The target is an ABM domain-containing protein from bacteria.

Target sequence: MLSLTVNLQVKPGHLENFLDAIKTNAERSFTDEPGCHYFDVSQDIDDDHHFMFFELYDDRDAVEDHRNAPHFKQWRKAVAEHVVPGSQKSVLAHRVFHHQ

Starting minibinder sequence: SDELYDDIRYVAHFFNPEAEPELIAAAKKYPKAMKLEVKKALILQNLQEFGVKSLTPKERKKYEKTKKEIKAILKKHPEANIDFVKLD

Here is the predicted structure of the unmutated complex.
């Protein structure tokens, strides 16, 4: 099982449009991708333009399926428009421990 | 907006935002070559987006196939050589 942790910064004035886009991507990832087990979106309590995602996938093939999904392709447009260039940092990791 | 231009904006966002106008202009002249260059760039960008530094064997095979396709196009149309080297 692989986790994906994302950190990014939203452009000034783009919060509403960003939130609409990530809501769609997160909801469709969980609903339409059998290999996606959850997709949490958090907003930094000290910086309302800093967002963090926590995503869970079966394996590398499930991550590839996510990249090829129609909703992810729509998400790419939103990133280019609403996210500060160079601010997105991602780490893919093995899940070592979890609670149910 | 055309899907090719949306993909170019996304790729430029990650690799080189200053190159976007040149890439858009190249896409108007050489759309088929640009589609393949974007496909290659998206494979490489996925490594950076998800923090994976190496390709899996499956990902490497897909990447090498795309490079061969681009090379074949450029052999026939050398004027379509788009400077995606900065995106590699």
């Amino acid at each position: 099982m692989l986790s994906l942790t994302v950190n990014l910064q939203v452009k000034p004035g783009h919060l509403e449009n960003f939130l609409d886009a990530i809501k769609t991507n997160a909801e469709r990832s969980f609903t339409d991708e059998p290999g996606c087990h959850y997709f949490d979106v958090s907003q930094d309590i000290d910086d309302d333009h800093h967002f963090m995602f926590f995503e869970l996938y079966d394996d590398r093939d499930a991550v590839e399926d996510h990249r090829n999904a129609p909703h992810f392709k729509q998400w790419r447009k939103a990133v280019a428009e609403h996210v500060v260039p160079g601010s997105q940092k991602s780490v893919l990791a093995h899940r070592v421990f979890h609670h149910q | 907006s055309d899907e090719l231009y949306d993909d170019i904006r996304y790729v430029a966002h990650f690799f080189n935002p200053e190159a976007e106008p040149e890439l858009i202009a190249a896409a108007k002249k050489y759309p088929k070559a640009m589609k393949l260059e974007v496909k290659k760039a998206l494979i490489l960008q996925n490594l950076q987006e998800f923090g994976v530094k190496s390709l899996t064997p499956k990902e490497r095979k897909k990447y090498e196939k795309t490079k061969k396709e681009i090379k074949a196009i450029l052999k026939k149309h050398p004027e379509a050589n788009i400077d995606f080297v900065k995106l590699d």

Nothing here was measured in a lab; all structures and effects on binding are a model's predictions.

## Y10F

Q: Is the Y10F variant worth pursuing for binding?

A: Not for binding, which is predicted to be unchanged. Either ring, on the binder's first helix, rests against target R76 and V79, so the tyrosine hydroxyl appears dispensable. The starting design stays.

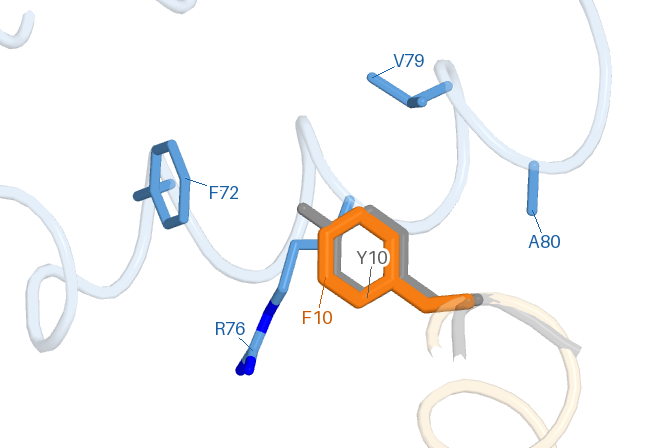
Y10F, with the old side chain in gray, the new one in orange, and target F72, R76, V79 and A80 in blue. These views use one predicted model apiece and draw its polar contacts as dashes; the text counts only contacts that most of the models share.

## R9K

Q: Would you expect R9K to destabilise the complex?

A: No, predicted stability stays about the same. Arginine and lysine are both positive, and both only graze target A80 from helix 1. The binder keeps R9.

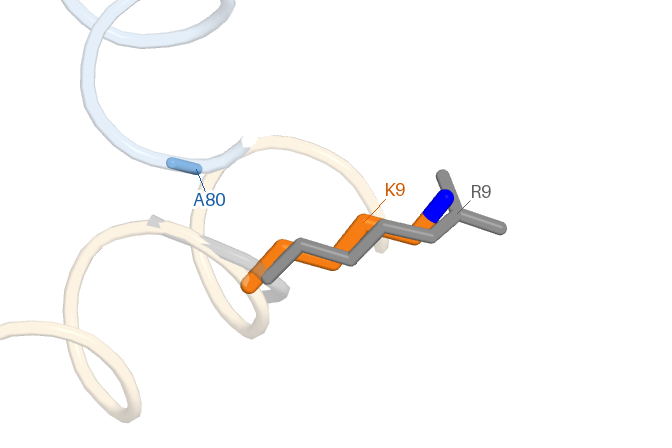
R9K beside target A80.

## D6N

Q: Does D6N give better affinity than the best design so far?

A: No, predicted affinity is about equal, so D6 stays. On helix 1, neutral asparagine still touches target K77 but gives up the salt bridge. Binder H13 and F50 also lose touch with target A80 and H66, respectively, at little apparent cost.

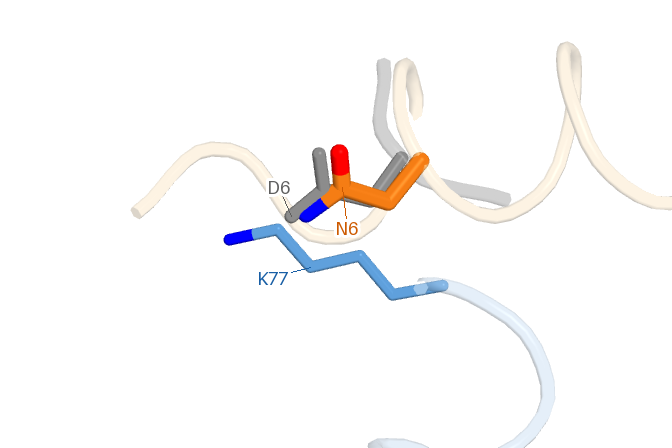
D6N beside target K77.

## F14R

Q: Is F14R worth pursuing?

A: Yes, it is predicted to bind better and is carried forward. The phenylalanine on helix 1 lies against target V79 and Q88, while arginine keeps only the Q88 contact. Next door, binder H13 gains hydrogen bonds to the backbone of target V79 and V83, so the benefit may be indirect.

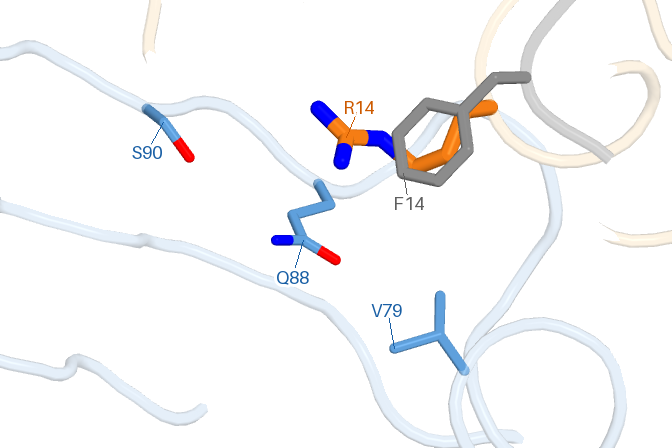
F14R with target V79, Q88 and S90.

## H13L

Q: Would you expect H13L to destabilise the complex?

A: Yes, the predicted loss is large, and the binder can no longer be placed reliably. Binder H13 nestles among target V79, A80, V83 and P85 while hydrogen bonding to the backbone there. Leucine's side chain cannot form such bonds, which suggests that hydrophobic contact alone is not enough. H13 stays.

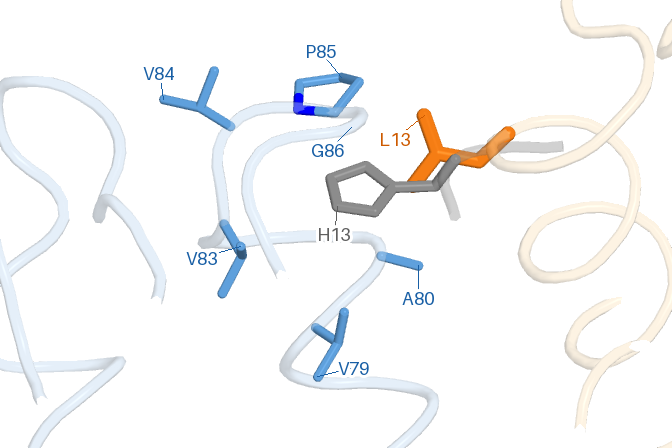
H13L with target V79, A80 and V83 through G86.

## E3Q, Y10R and E59Q

Q: Do E3Q, Y10R and E59Q together improve affinity over the best design so far?

A: No, predicted affinity is far poorer, with no dependable binding arrangement, and all three are dropped. Binder E3 and E59 form salt bridges with target K73 and R60, which glutamines cannot. Y10R also puts a positive charge where a ring meets target R76. The shift in charge plausibly clashes with this basic surface, though no single mutation can be blamed.

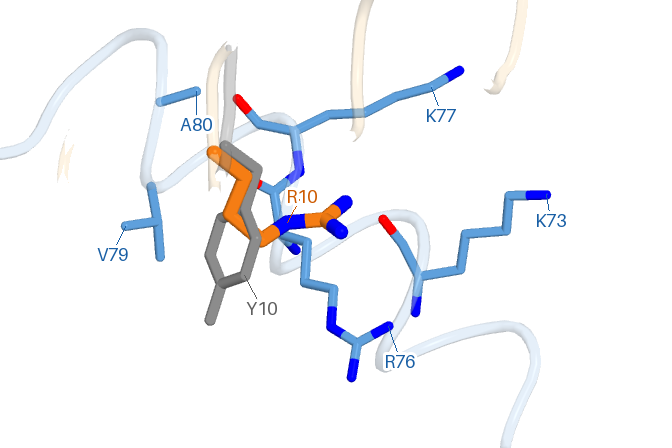
Y10R, laid onto the earlier design's pose, with target K73, R76, K77, V79 and A80.

## R14Y

Q: Is the R14Y variant worth pursuing?

A: No, it is predicted to bind worse, so R14 stays. Tyrosine gives up the contact with target Q88 and finds no lasting replacement. Binder H13 loses its hydrogen bonds to the backbone of target V79 and V83, and binder T56 parts from target R60. Phenylalanine at 14 also lacks those H13 bonds, hinting that an aromatic ring here disturbs its neighbour.

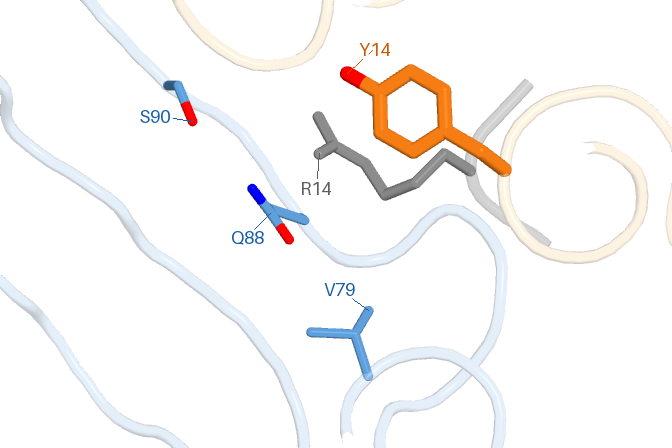
R14Y with target V79, Q88 and S90.

## N46P

Q: Would you expect N46P, in binder helix 3, to destabilise the complex?

A: No, the complex is predicted to be more stable, making this the best design so far. Like asparagine, proline sits against target R67, but the surrounding contacts change. Binder D7 gains a salt bridge to target R76, binder L42 meets that same arginine, and binder Q45 hydrogen bonds to target R67. Meanwhile, binder E49 loses contacts with target F72 and S90, and binder F50 with target H66. Proline often bends helices, and may reseat this one favourably.

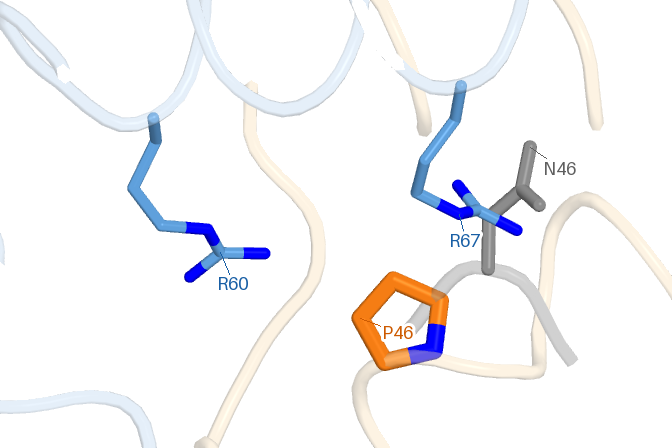
N46P, with the old binder laid onto the new pose, near target R60 and R67.

## R14E

Q: Does R14E give better affinity than the best design so far?

A: No, predicted affinity is poorer, and R14 stays. Glutamate hydrogen bonds to target Q88, but the binder shifts. Its D7, L42 and F50 lose interactions with target R76, R67 and L4, respectively, which probably outweighs the new bond.

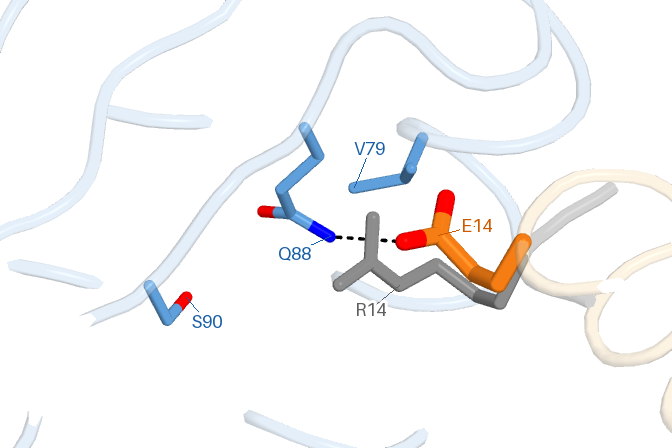
R14E with target V79, Q88 and S90.

## H13D, E59Q and L74I

Q: Is a variant with H13D, E59Q and L74I worth pursuing?

A: No, it is predicted to bind worse and is set aside. Binder D13 touches target P85 and bonds to the G86 backbone, but lacks histidine's hold on V79, A80 and V83. Binder Q59 trades a salt bridge to target R60 for hydrogen bonds to R60 and E64, while binder position 74 stays off the interface. Salt bridges from binder D6 and K62 to target K77 and E64 also vanish. Any of these losses could contribute.

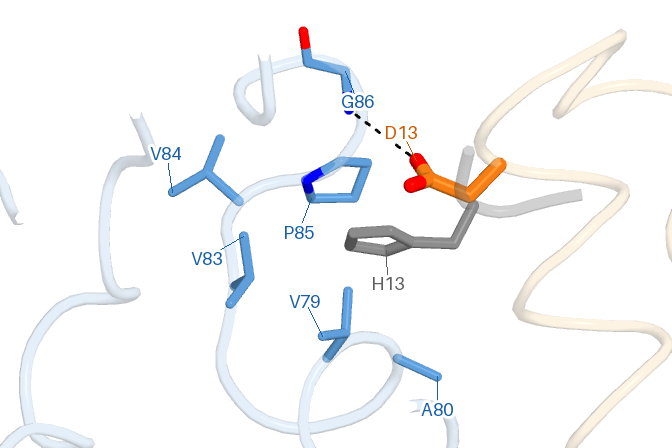
H13D with target V79, A80 and V83 through G86.

## R60K

Q: Would you expect R60K, in the binder's fourth helix, to destabilise the complex?

A: No, it is predicted to stabilise it and is carried forward. Neither side chain makes lasting contact with the target, and binder K58 loses a salt bridge to target D65. The contacts do not explain this gain.

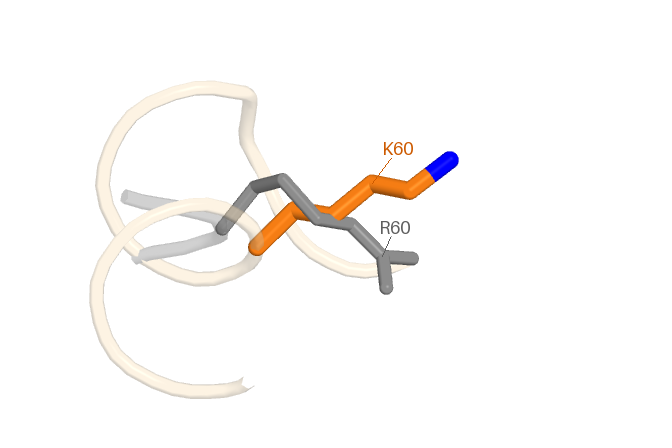
Binder R60K, with no target residue close enough to draw.

## L55Y

Q: Does L55Y improve affinity over the best design so far?

A: No, modelled affinity is poorer, so L55 stays. This loop leucine brushes target R60, whereas tyrosine finds no steady partner. Binder E49 gains contacts with target F72 and R76, and binder H13 a backbone bond with target G86. However, binder D7 and L42 let go of target R76, and binder Q45 loses its bond to target R67, apparently a poor trade.

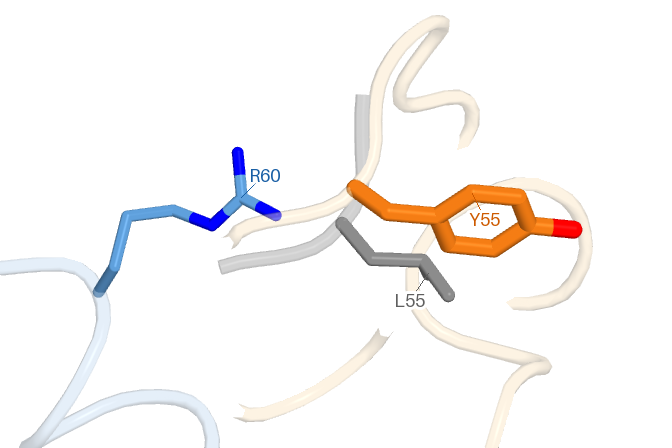
L55Y beside target R60.

## K32E, P46W and L74I

Q: Is the combination of K32E, P46W and L74I worth pursuing?

A: No, it is predicted to bind worse and is not adopted. Binder positions 32 and 74 lie off the interface, while tryptophan reaches beyond target R67 to V63 and E64. Binder E49 gains contacts with target R67, F72 and S90. The cost may lie in binder D7 and L42 losing target R76, and binder R14 losing target Q88.

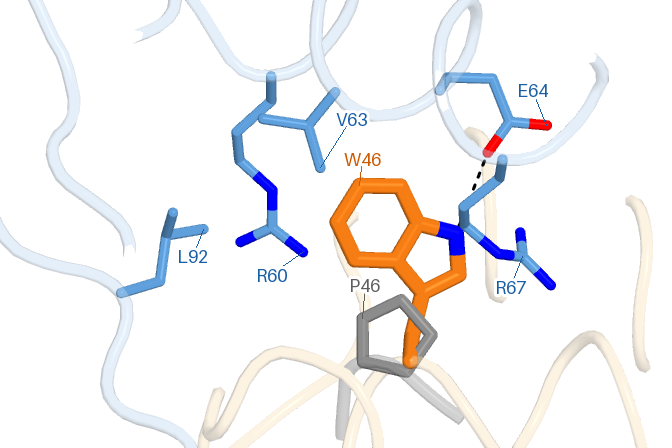
P46W with target R60, V63, E64, R67 and L92.

## E3F, L55A and E59A

Q: Would you expect E3F, L55A and E59A to destabilise the complex?

A: Yes, predicted stability falls sharply, no reliable placement emerges, and none is kept. Binder E3 and L55 only skim target K73 and R60, whereas binder E59 forms a salt bridge with that R60. Losing the bridge is a plausible cause, but the variant does not isolate it.

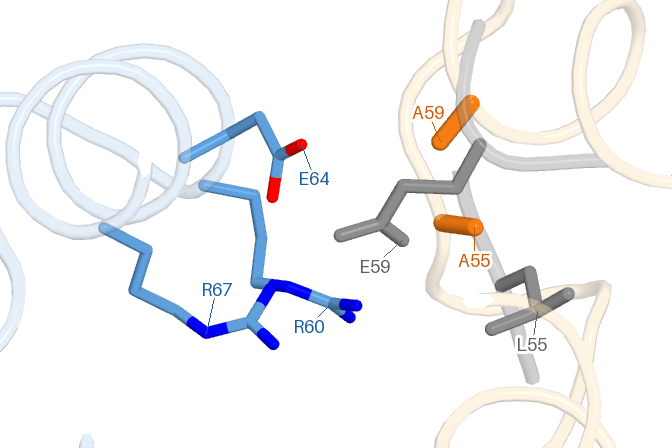
E59A and L55A, laid onto the earlier design's pose, with target R60, E64 and R67.

## K32E, E37L and P46W

Q: Do K32E, E37L and P46W give better affinity than the best design so far?

A: Yes, predicted affinity is better, and all three helix 3 mutations are carried forward. Where proline meets only target R67, tryptophan spans V63, R67 and F72 and hydrogen bonds to E64. Binder E49 and F50 gain contacts with target S90 and V63, though binder H13, R14 and L42 lose interactions with target V83, Q88 and R67.

Tryptophan cannot take sole credit, since the earlier K32E and P46W variant fares worse with L74I in place of E37L. Binder positions 32, 37 and 74 make no lasting target contact, so the reason for the reversal is unclear.

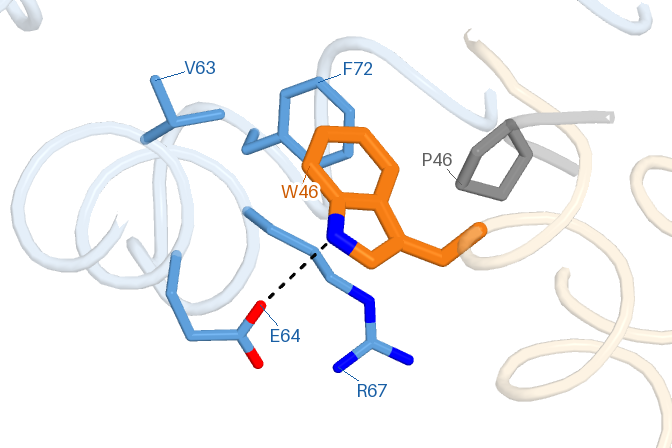
P46W, with the old binder laid onto the new pose, among target V63, E64, R67 and F72.

## Y10W

Q: Is the Y10W variant worth pursuing?

A: No, it is predicted to bind far worse, so Y10 stays. Tryptophan still lies against target R76 and V79, and binder H13 and R14 even gain hydrogen bonds to the backbone of target V83 and Q88. The contacts do not account for the drop, although the larger ring may fit poorly where tyrosine and phenylalanine are tolerated.

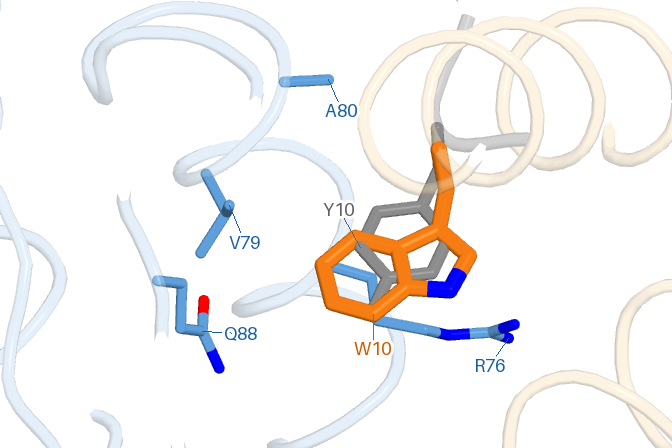
Y10W with target R76, V79, A80 and Q88.

## D6A, L42A and I43L

Q: Would you expect D6A, L42A and I43L to destabilise the complex?

A: Yes, predicted stability falls, and the variant is dropped. Binder A6 touches target K77 without a salt bridge, and binder L43 just reaches target R67. Shrinking binder L42 leaves little contact with target R76, which also loses its bridge to binder D7. Since D6N sheds the K77 bridge harmlessly in the starting design, the loosened grip on R76 seems the likelier cause.

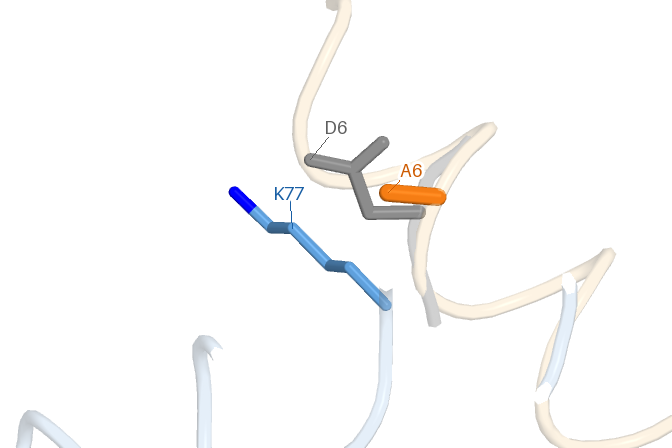
D6A beside target K77.

## What this target wants

The best design overall carries F14R, K32E, E37L, N46W and R60K, and is predicted to bind far better than the starting design.

Final sequence: SDELYDDIRYVAHRFNPEAEPELIAAAKKYPEAMKLLVKKALILQWLQEFGVKSLTPKEKKKYEKTKKEIKAILKKHPEANIDFVKLD

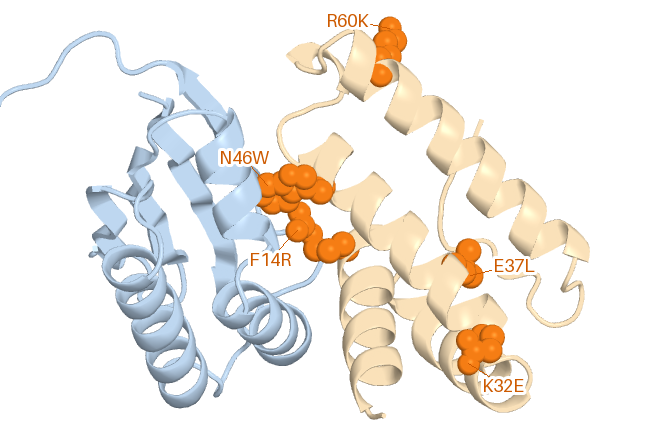
The final complex, with the target in pale blue, the binder in pale orange, and side chains that differ from the start as orange spheres.

On binder helix 1, the predictions favour histidine at 13, fitted among target V79, A80, V83 and P85, and a tyrosine-sized ring at 10, against target R76 and V79. Arginine is the best residue tried at 14, perhaps for indirect reasons.

Further along the binder, they favour tryptophan at 46 in the company of E32 and L37. Beside it, binder F50 covers a largely hydrophobic patch of target L4, V63, S90 and L92, and the polar binder E49 hydrogen bonds to S90. The target's arginines appear to want acidic partners: binder E59 for R60, and binder D7 for R76, supported by the hydrophobic binder L42. The salt bridge to target K77 looks optional.

The predictions argue against leucine at binder position 13, tryptophan at 10, an aromatic ring or glutamate at 14, and tyrosine at 55. They also disfavour combinations that strip away the acids facing this target's basic residues.